Designing a nanobody against the quinol monooxygenase YgiN

Our target was the quinol monooxygenase YgiN from Acidaminobacter, or possibly one domain of it. The site lay across helices and neighboring strands, where greasy side chains sat among charged ones. Every structure and binding outcome here came from a model, and none was measured.

The target sequence: MIKVVSKNQVPTENIEAFKALAAKMVEETVKEDGCIDYALFEDESNPNVLVFVETWESKAHLEAHFQAPHFKLYVPQMGELRTDKELSILKTV

The starting nanobody: EVQLVESGGGLVQPGGSLRLSCAASGFTVSTNDMAWFRQAPGKEREGVSGIMGRDGLTYYADSVKGRFTISSDNAKNTVYLQMNSLRPEDTAVYYCARLRSFYDFAGGRNPADYWGKGTLVTVSS

Structure prediction before any mutation:
Amino acid sequence: MIKVVSKNQVPTENIEAFKALAAKMVEETVKEDGCIDYALFEDESNPNVLVFVETWESKAHLEAHFQAPHFKLYVPQMGELRTDKELSILKTV
Amino acid sequence: EVQLVESGGGLVQPGGSLRLSCAASGFTVSTNDMAWFRQAPGKEREGVSGIMGRDGLTYYADSVKGRFTISSDNAKNTVYLQMNSLRPEDTAVYYCARLRSFYDFAGGRNPADYWGKGTLVTVSS
């Protein structure tokens, strides 16, 4: 089981557009084989920090996610809307 | 100073194999994201395969998946591309690159900040 935490710094003017793309990304990603959980969260104290929290059955399922048409369609567009991204890929202790 | 030096290119018959090497200096492969790109005559440079140095996760373009394997040897600070079942359409100059963003690379963008000089692969009878 692989847990992914992706923190995104998103300027105020881009928040609504980022959330709209993220909603489309979530809609498609939850249909993927091996996707246990995939959702966007907002830092409770800082609305400019938007965080994907994901759970995947395996490394291979996460690698298949990188190949998905919706990944290729939405991820670069979200990248244009953020100023920074911090990615943590975690395993169970 | 960052340097990327590719080697292993050459002439090979269809169905053959080659292994490309990218020796890195000035940074560590194990904490960086790395990729191979290629450029055929008259075409735009395209991403071939990438690897996240820290996590070992990989990406392959659809045209090479199942035939090419990217790997790294952290002790040698080197990234490899094993190319099997080569086809004439794989003919290109292959470039090693360091990526600013693995996710943007996997999404079809070209986010490389450093490039090697390239190594030519020719697949022909």
């Amino acid at each position: 089981m692989i847990k992914v935490v992706s923190k995104n710094q998103v300027p105020t003017e881009n928040i609504e557009a980022f959330k709209a793309l993220a909603a489309k990304m979530v809609e498609e990603t939850v249909k993927e084989d091996g996707c246990i959980d995939y959702a966007l969260f907002e830092d409770e104290s800082n609305p400019n920090v938007l965080v994907f929290v994901e759970t995947w059955e395996s490394k291979a399922h996460l690698e298949a996610h990188f190949q998905a048409p919706h990944f290729k369609l939405y991820v670069p567009q979200m990248g244009e809307l953020r100023t920074d991204k911090e990615l943590s890929i975690l395993k169970t202790v | 100073e960052v340097q990327l030096v590719e080697s292993g290119g050459g002439l090979v018959q269809p169905g053959g194999s080659l292994r490309l090497s990218c020796a890195a200096s000035g940074f560590t492969v194990s904490t960086n994201d790395m990729a191979w790109f290629r450029q055929a005559p008259g075409k735009e440079r395209e991403g071939v395969s990438g690897i996240m140095g820290r996590d070992g996760l990989t990406y392959y373009a659809d045209s090479v998946k199942g035939r090419f394997t990217i790997s790294s040897d952290n002790a040698k600070n080197t990234v490899y591309l094993q190319m099997n079942s080569l086809r004439p359409e794989d003919t290109a100059v292959y470039y090693c690159a360091r990526l600013r963003s693995f996710y943007d690379f996997a999404g079809g963008r070209n986010p490389a900040d450093y490039w090697g000089k390239g190594t030519l692969v020719t697949v022909s009878s």

Numbering ran sequentially along each chain, without an antibody scheme. At the start, the binder's CDR2 lay against the target's K59 to K72 stretch and I89, while CDR3 reached target F66, F71, V75 and R82, among others. Each variant was built from and compared with the best design so far, which we'll call the reference.

1. The first variant swapped L to F at position 57 and F to I at position 102; predicted binding was greatly diminished. Binder L57, in CDR2, had nestled among target K59, L62, E63, F66 and I89, while F102, in CDR3, had leaned on target F66. The model could not place this variant reliably, and neither swap could be blamed alone.

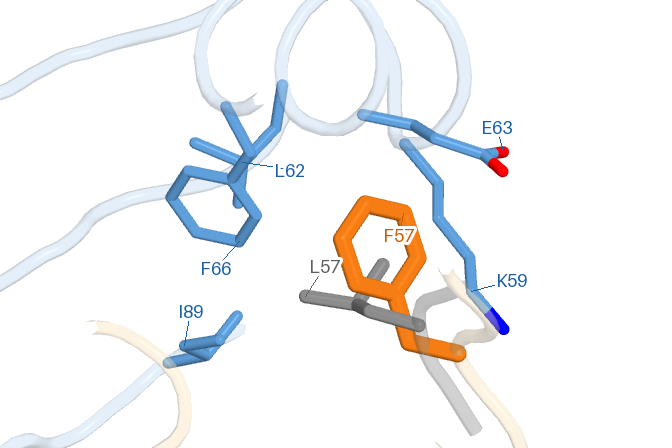
L to F at binder position 57, with the old side chain gray, the new one orange, and target K59, L62, E63, F66 and I89 blue. These views use one predicted model apiece and draw its polar contacts as dashes; the text follows the consensus of the predictions, so the two can differ.

2. Next came L to N at position 57, and the result was predicted to bind far more loosely than the reference. No trustworthy pose emerged. Asparagine is close to leucine in size, but its polar amide was probably a poor partner for target L62, F66 and I89.

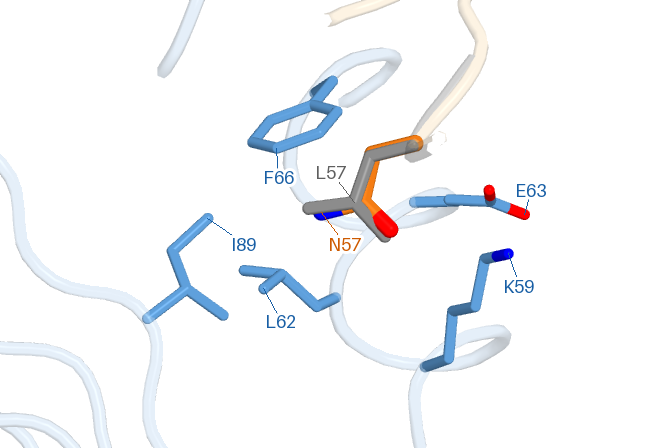
L to N at position 57, laid onto the earlier design's pose, beside target L62, F66 and I89.

3. L to I at position 57 seemed to hurt predicted binding. Isoleucine still met target K59, E63 and F66 but lost L62 and I89, and binder Y59 lost its hydrogen bond to target K72. New contacts from binder R109 to target G79 did not compensate. Isoleucine branches nearer the backbone, so shape apparently mattered here as well as greasiness.

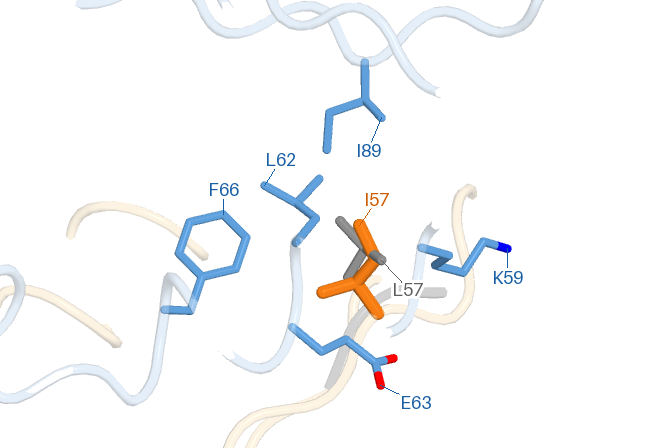
L to I at position 57, among target K59, L62, E63, F66 and I89.

4. With M to D at position 52, modelled binding fell sharply. This CDR2 methionine had rested on target I89, and the variant had no dependable pose. A short, charged side chain was presumably costly beside that hydrophobic strand residue.

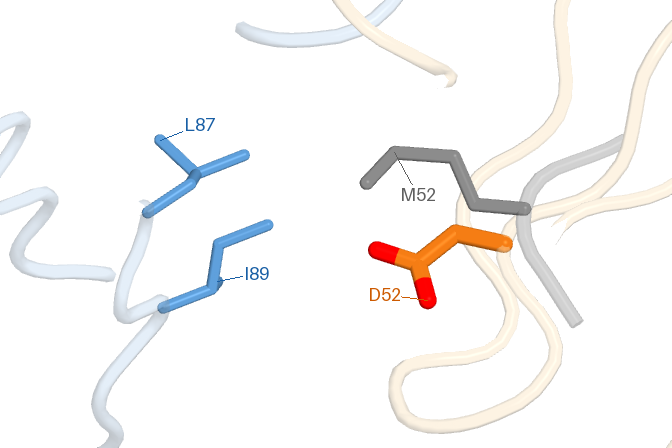
M to D at position 52, near target L87 and I89.

5. We then had D to E at position 104 and G to A at position 107, both in CDR3, giving a predicted tighter binder. The longer acid kept the salt bridge to target R82. Glycine had only grazed the target, whereas alanine settled against its F71, V75 and P76. Binder A106 also gained a backbone hydrogen bond to target K72, though binder Y103 left target K85. The added methyl plausibly filled a small gap, but the swaps were not separated. Both entered the new reference.

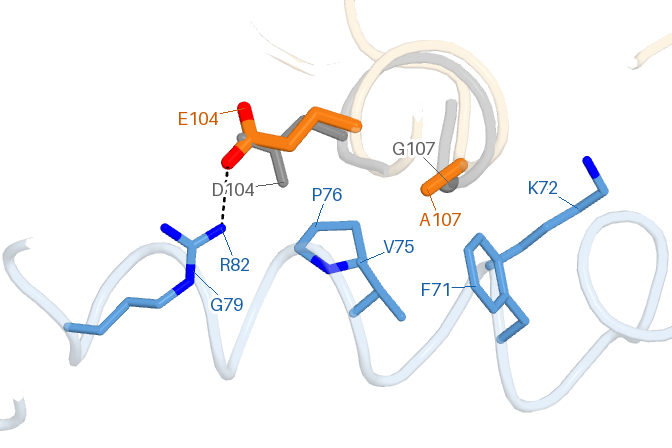
G to A at position 107 and D to E at position 104, with target F71, V75, P76 and R82.

6. D to I at position 55, in CDR2, appeared to hurt predicted binding badly. Both residues touched target I89 and made a backbone hydrogen bond to target K59. Elsewhere, binder A106 lost its bond to target K72, while binder R109 gained one to the backbone of target P76. These contacts did not explain so large a drop.

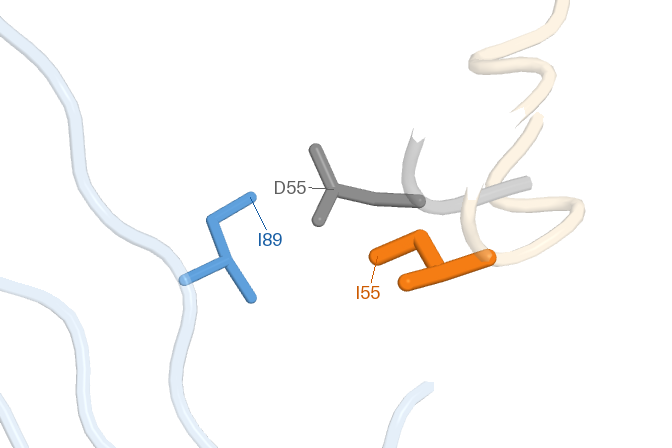
D to I at position 55, beside target I89.

7. With D to Y at position 55, predicted binding was enhanced. Tyrosine kept the backbone bond to target K59, lay across target S88 and I89, and hydrogen-bonded to the backbone of target L87. Binder M52 shifted from target I89 to L87, and binder L57 and Y103 regained target I89 and K85, respectively. A flat ring with a polar tip seemed to suit this exposed strand. This became the reference.

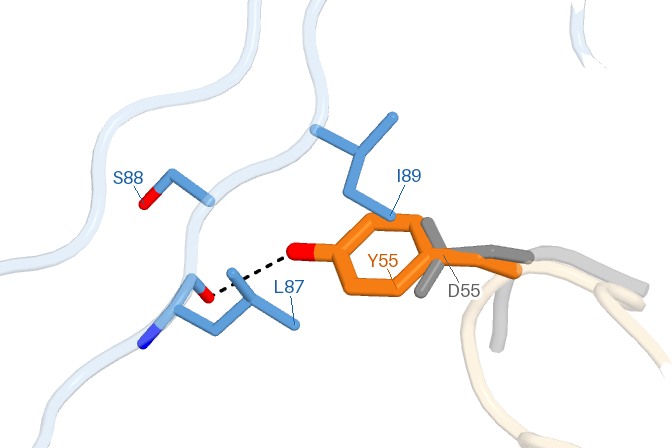
D to Y at position 55, along target L87, S88 and I89.

8. Here the swaps were Y to G at position 59 and Y to I at position 103, and the model made this a far looser binder. Binder Y59, in CDR2, had covered target F66 and Q67 and hydrogen-bonded to K72; glycine only brushed Q67. Binder Y103, in CDR3, had spanned target F66, F71, V75, K85 and L87; isoleucine reached just F66 and L87. Losing both rings probably left much of the site uncovered.

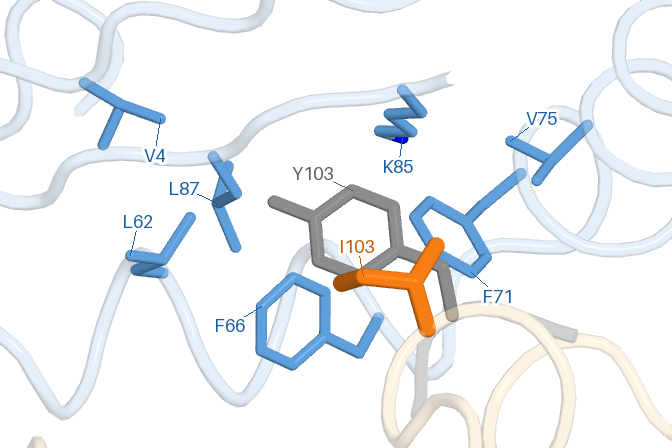
Y to I at position 103, among target F66, F71, V75, K85 and L87.

9. Y to A at position 55, together with Y to Q at position 59, looked very damaging to predicted binding. Alanine retained target K59 and I89 but lost S88 and the bond to L87. Glutamine merely skimmed target F66, Q67 and K72. Either loss could have driven the decline.

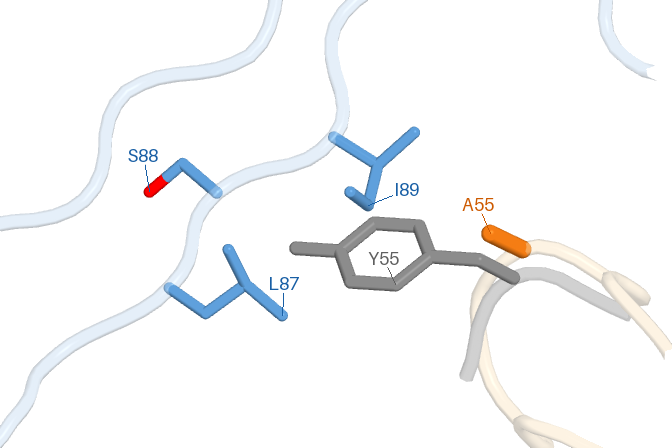
Y to A at position 55, facing target L87, S88 and I89.

10. With A to E at position 107, computed binding was greatly reduced. Glutamate kept target V75 and P76, left F71, and formed a salt bridge with R82. But binder E104 lost its own bridge to that arginine, and binder Y59 lost target F66 and K72. The new acid apparently just displaced the old one, while fitting poorly where a methyl had sat.

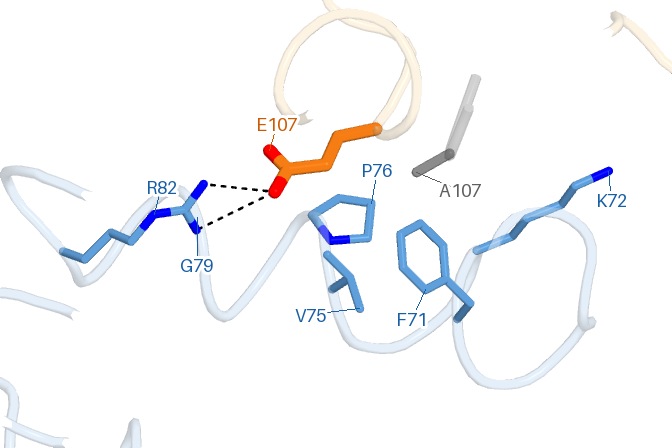
A to E at position 107, with target F71, V75, P76 and R82.

11. Next were A to M at position 106 and A to W at position 107, yielding a much weaker predicted binder. Methionine kept target F71 and added F66, but the backbone bond to K72 disappeared. Tryptophan traded target F71 for G79. Binder Y59 and F102 both came off target F66, and Y59 lost its bond to K72. The combined bulk probably crowded out existing contacts.

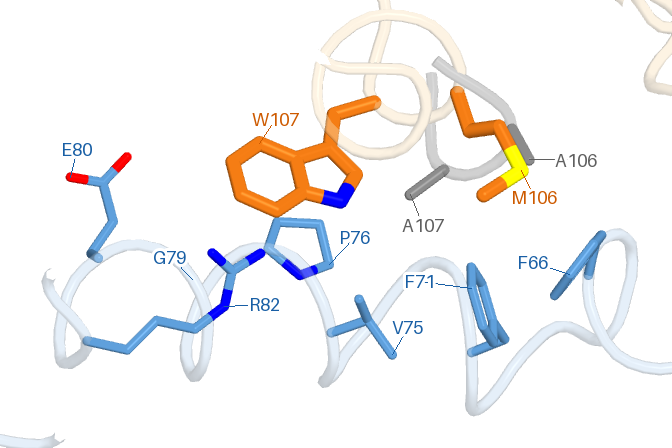
A to W at position 107 and A to M at position 106, near target F66, F71, V75, P76 and G79.

12. Y to P at position 55 seemed to cost a great deal of predicted binding. Proline preserved the contacts with target K59 and I89 but lost S88 and the bond to L87. The gains that binder M52, L57 and Y103 had made alongside tyrosine were undone too, suggesting that its ring had helped seat the wider interface.

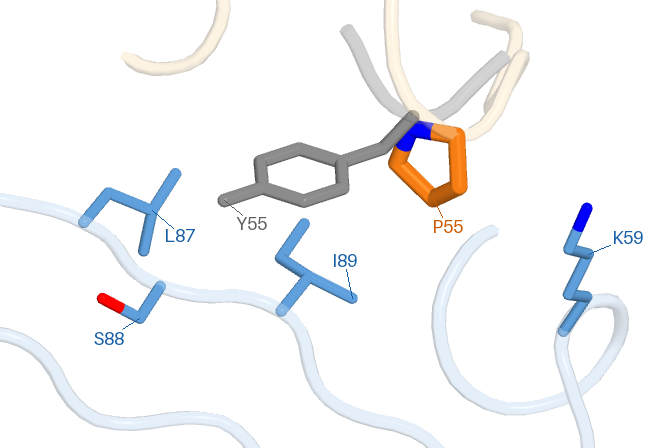
Y to P at position 55, with target K59, L87, S88 and I89.

13. With R to K at position 109, in CDR3, predicted binding was about preserved. Either side chain rested on target P76, and the starting design's salt bridge to target E80 was already absent from the reference. A long, basic side chain of either kind seemed adequate. The reference kept arginine.

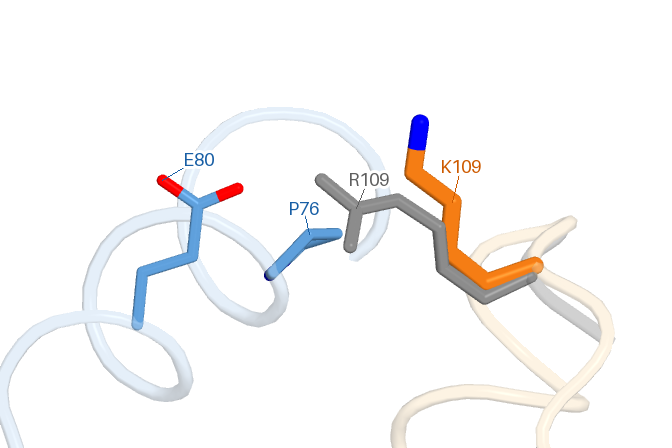
R to K at position 109, near target P76 and E80.

14. This variant paired L to I at position 57 with E to P at position 104, and was expected to bind far less tightly. Isoleucine again missed target L62 and I89. Proline touched target F66 and F71 but gave up the salt bridge to R82. Hydrogen bonds from binder Y55 to target L87 and from binder T58 to target E63 also vanished. Isoleucine alone had done less harm, albeit in an earlier reference, so proline probably contributed.

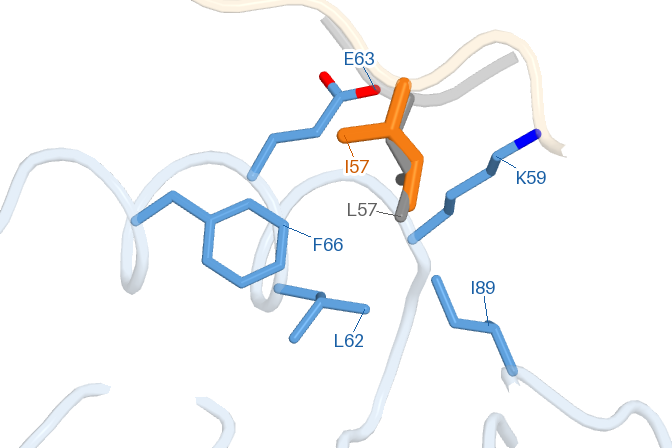
L to I at position 57, against target K59, L62, E63, F66 and I89.

15. Y to I at position 103, now alone, appeared to hurt predicted binding. Isoleucine held target F66 and F71 but lost V75, K85 and L87, and binder Y55 slipped from target L87 and S88. The smaller side chain apparently could not span helix and strand. The drop was milder than in variant 8, implying that removing binder Y59 had added to the damage there.

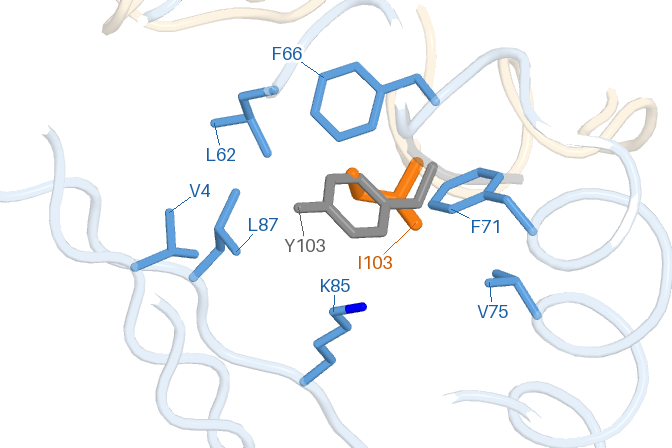
Y to I at position 103, with target F66, F71, V75, K85 and L87.

16. With Y to E at position 55 and Y to L at position 59, modelled binding was much diminished. Glutamate retained only target I89. Leucine lay on target E63, F66 and Q67 but had no hydroxyl to offer K72. The salt bridge from binder E104 to target R82 also broke. The share owed to each swap remained unknown.

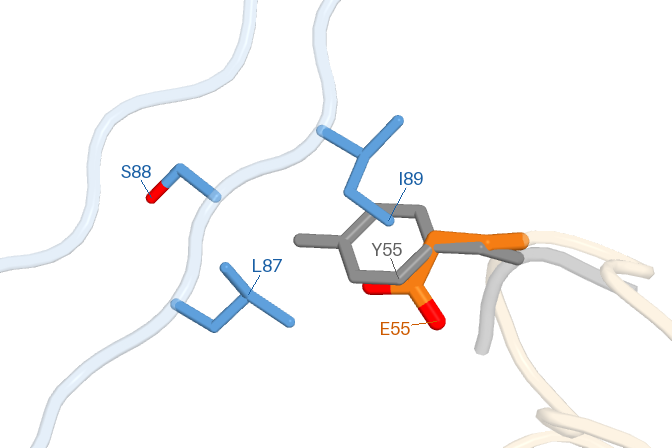
Y to E at position 55, beside target L87, S88 and I89.

The overall best was variant 7, carrying D to Y at position 55, D to E at position 104 and G to A at position 107. It had a confidently modelled interface and was predicted to bind far better than the start.

Its sequence: EVQLVESGGGLVQPGGSLRLSCAASGFTVSTNDMAWFRQAPGKEREGVSGIMGRYGLTYYADSVKGRFTISSDNAKNTVYLQMNSLRPEDTAVYYCARLRSFYEFAAGRNPADYWGKGTLVTVSS

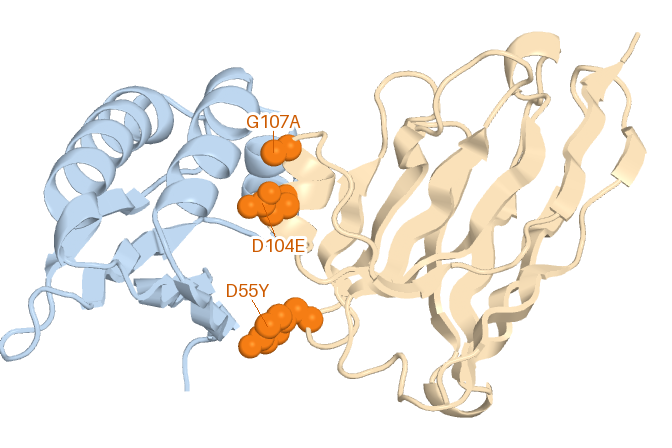
The final complex, with the target pale blue, the binder pale orange, and side chains changed from the start as orange spheres.

So what did this target want? In CDR2, the predictions favored tyrosine at binder position 55 along target L87 to I89, leucine at 57 reaching target L62 and F66, and methionine over aspartate at 52. They also favored keeping Y59 against target F66 and K72, although it was only changed in pairs. In CDR3, they favored tyrosine at 103 to span helix and strand, and glutamate at 104 facing target R82, together with a small alanine at 107 against target F71, V75 and P76. Position 109 accepted arginine or lysine.

The predictions argued against isoleucine or proline at 55, asparagine or isoleucine at 57, an acid at 52 or 107, shrinking the interface tyrosines, and adding bulk at 106 and 107 together. Greasiness alone was not enough: the favored side chains matched the local shape and left their neighbors' contacts largely intact.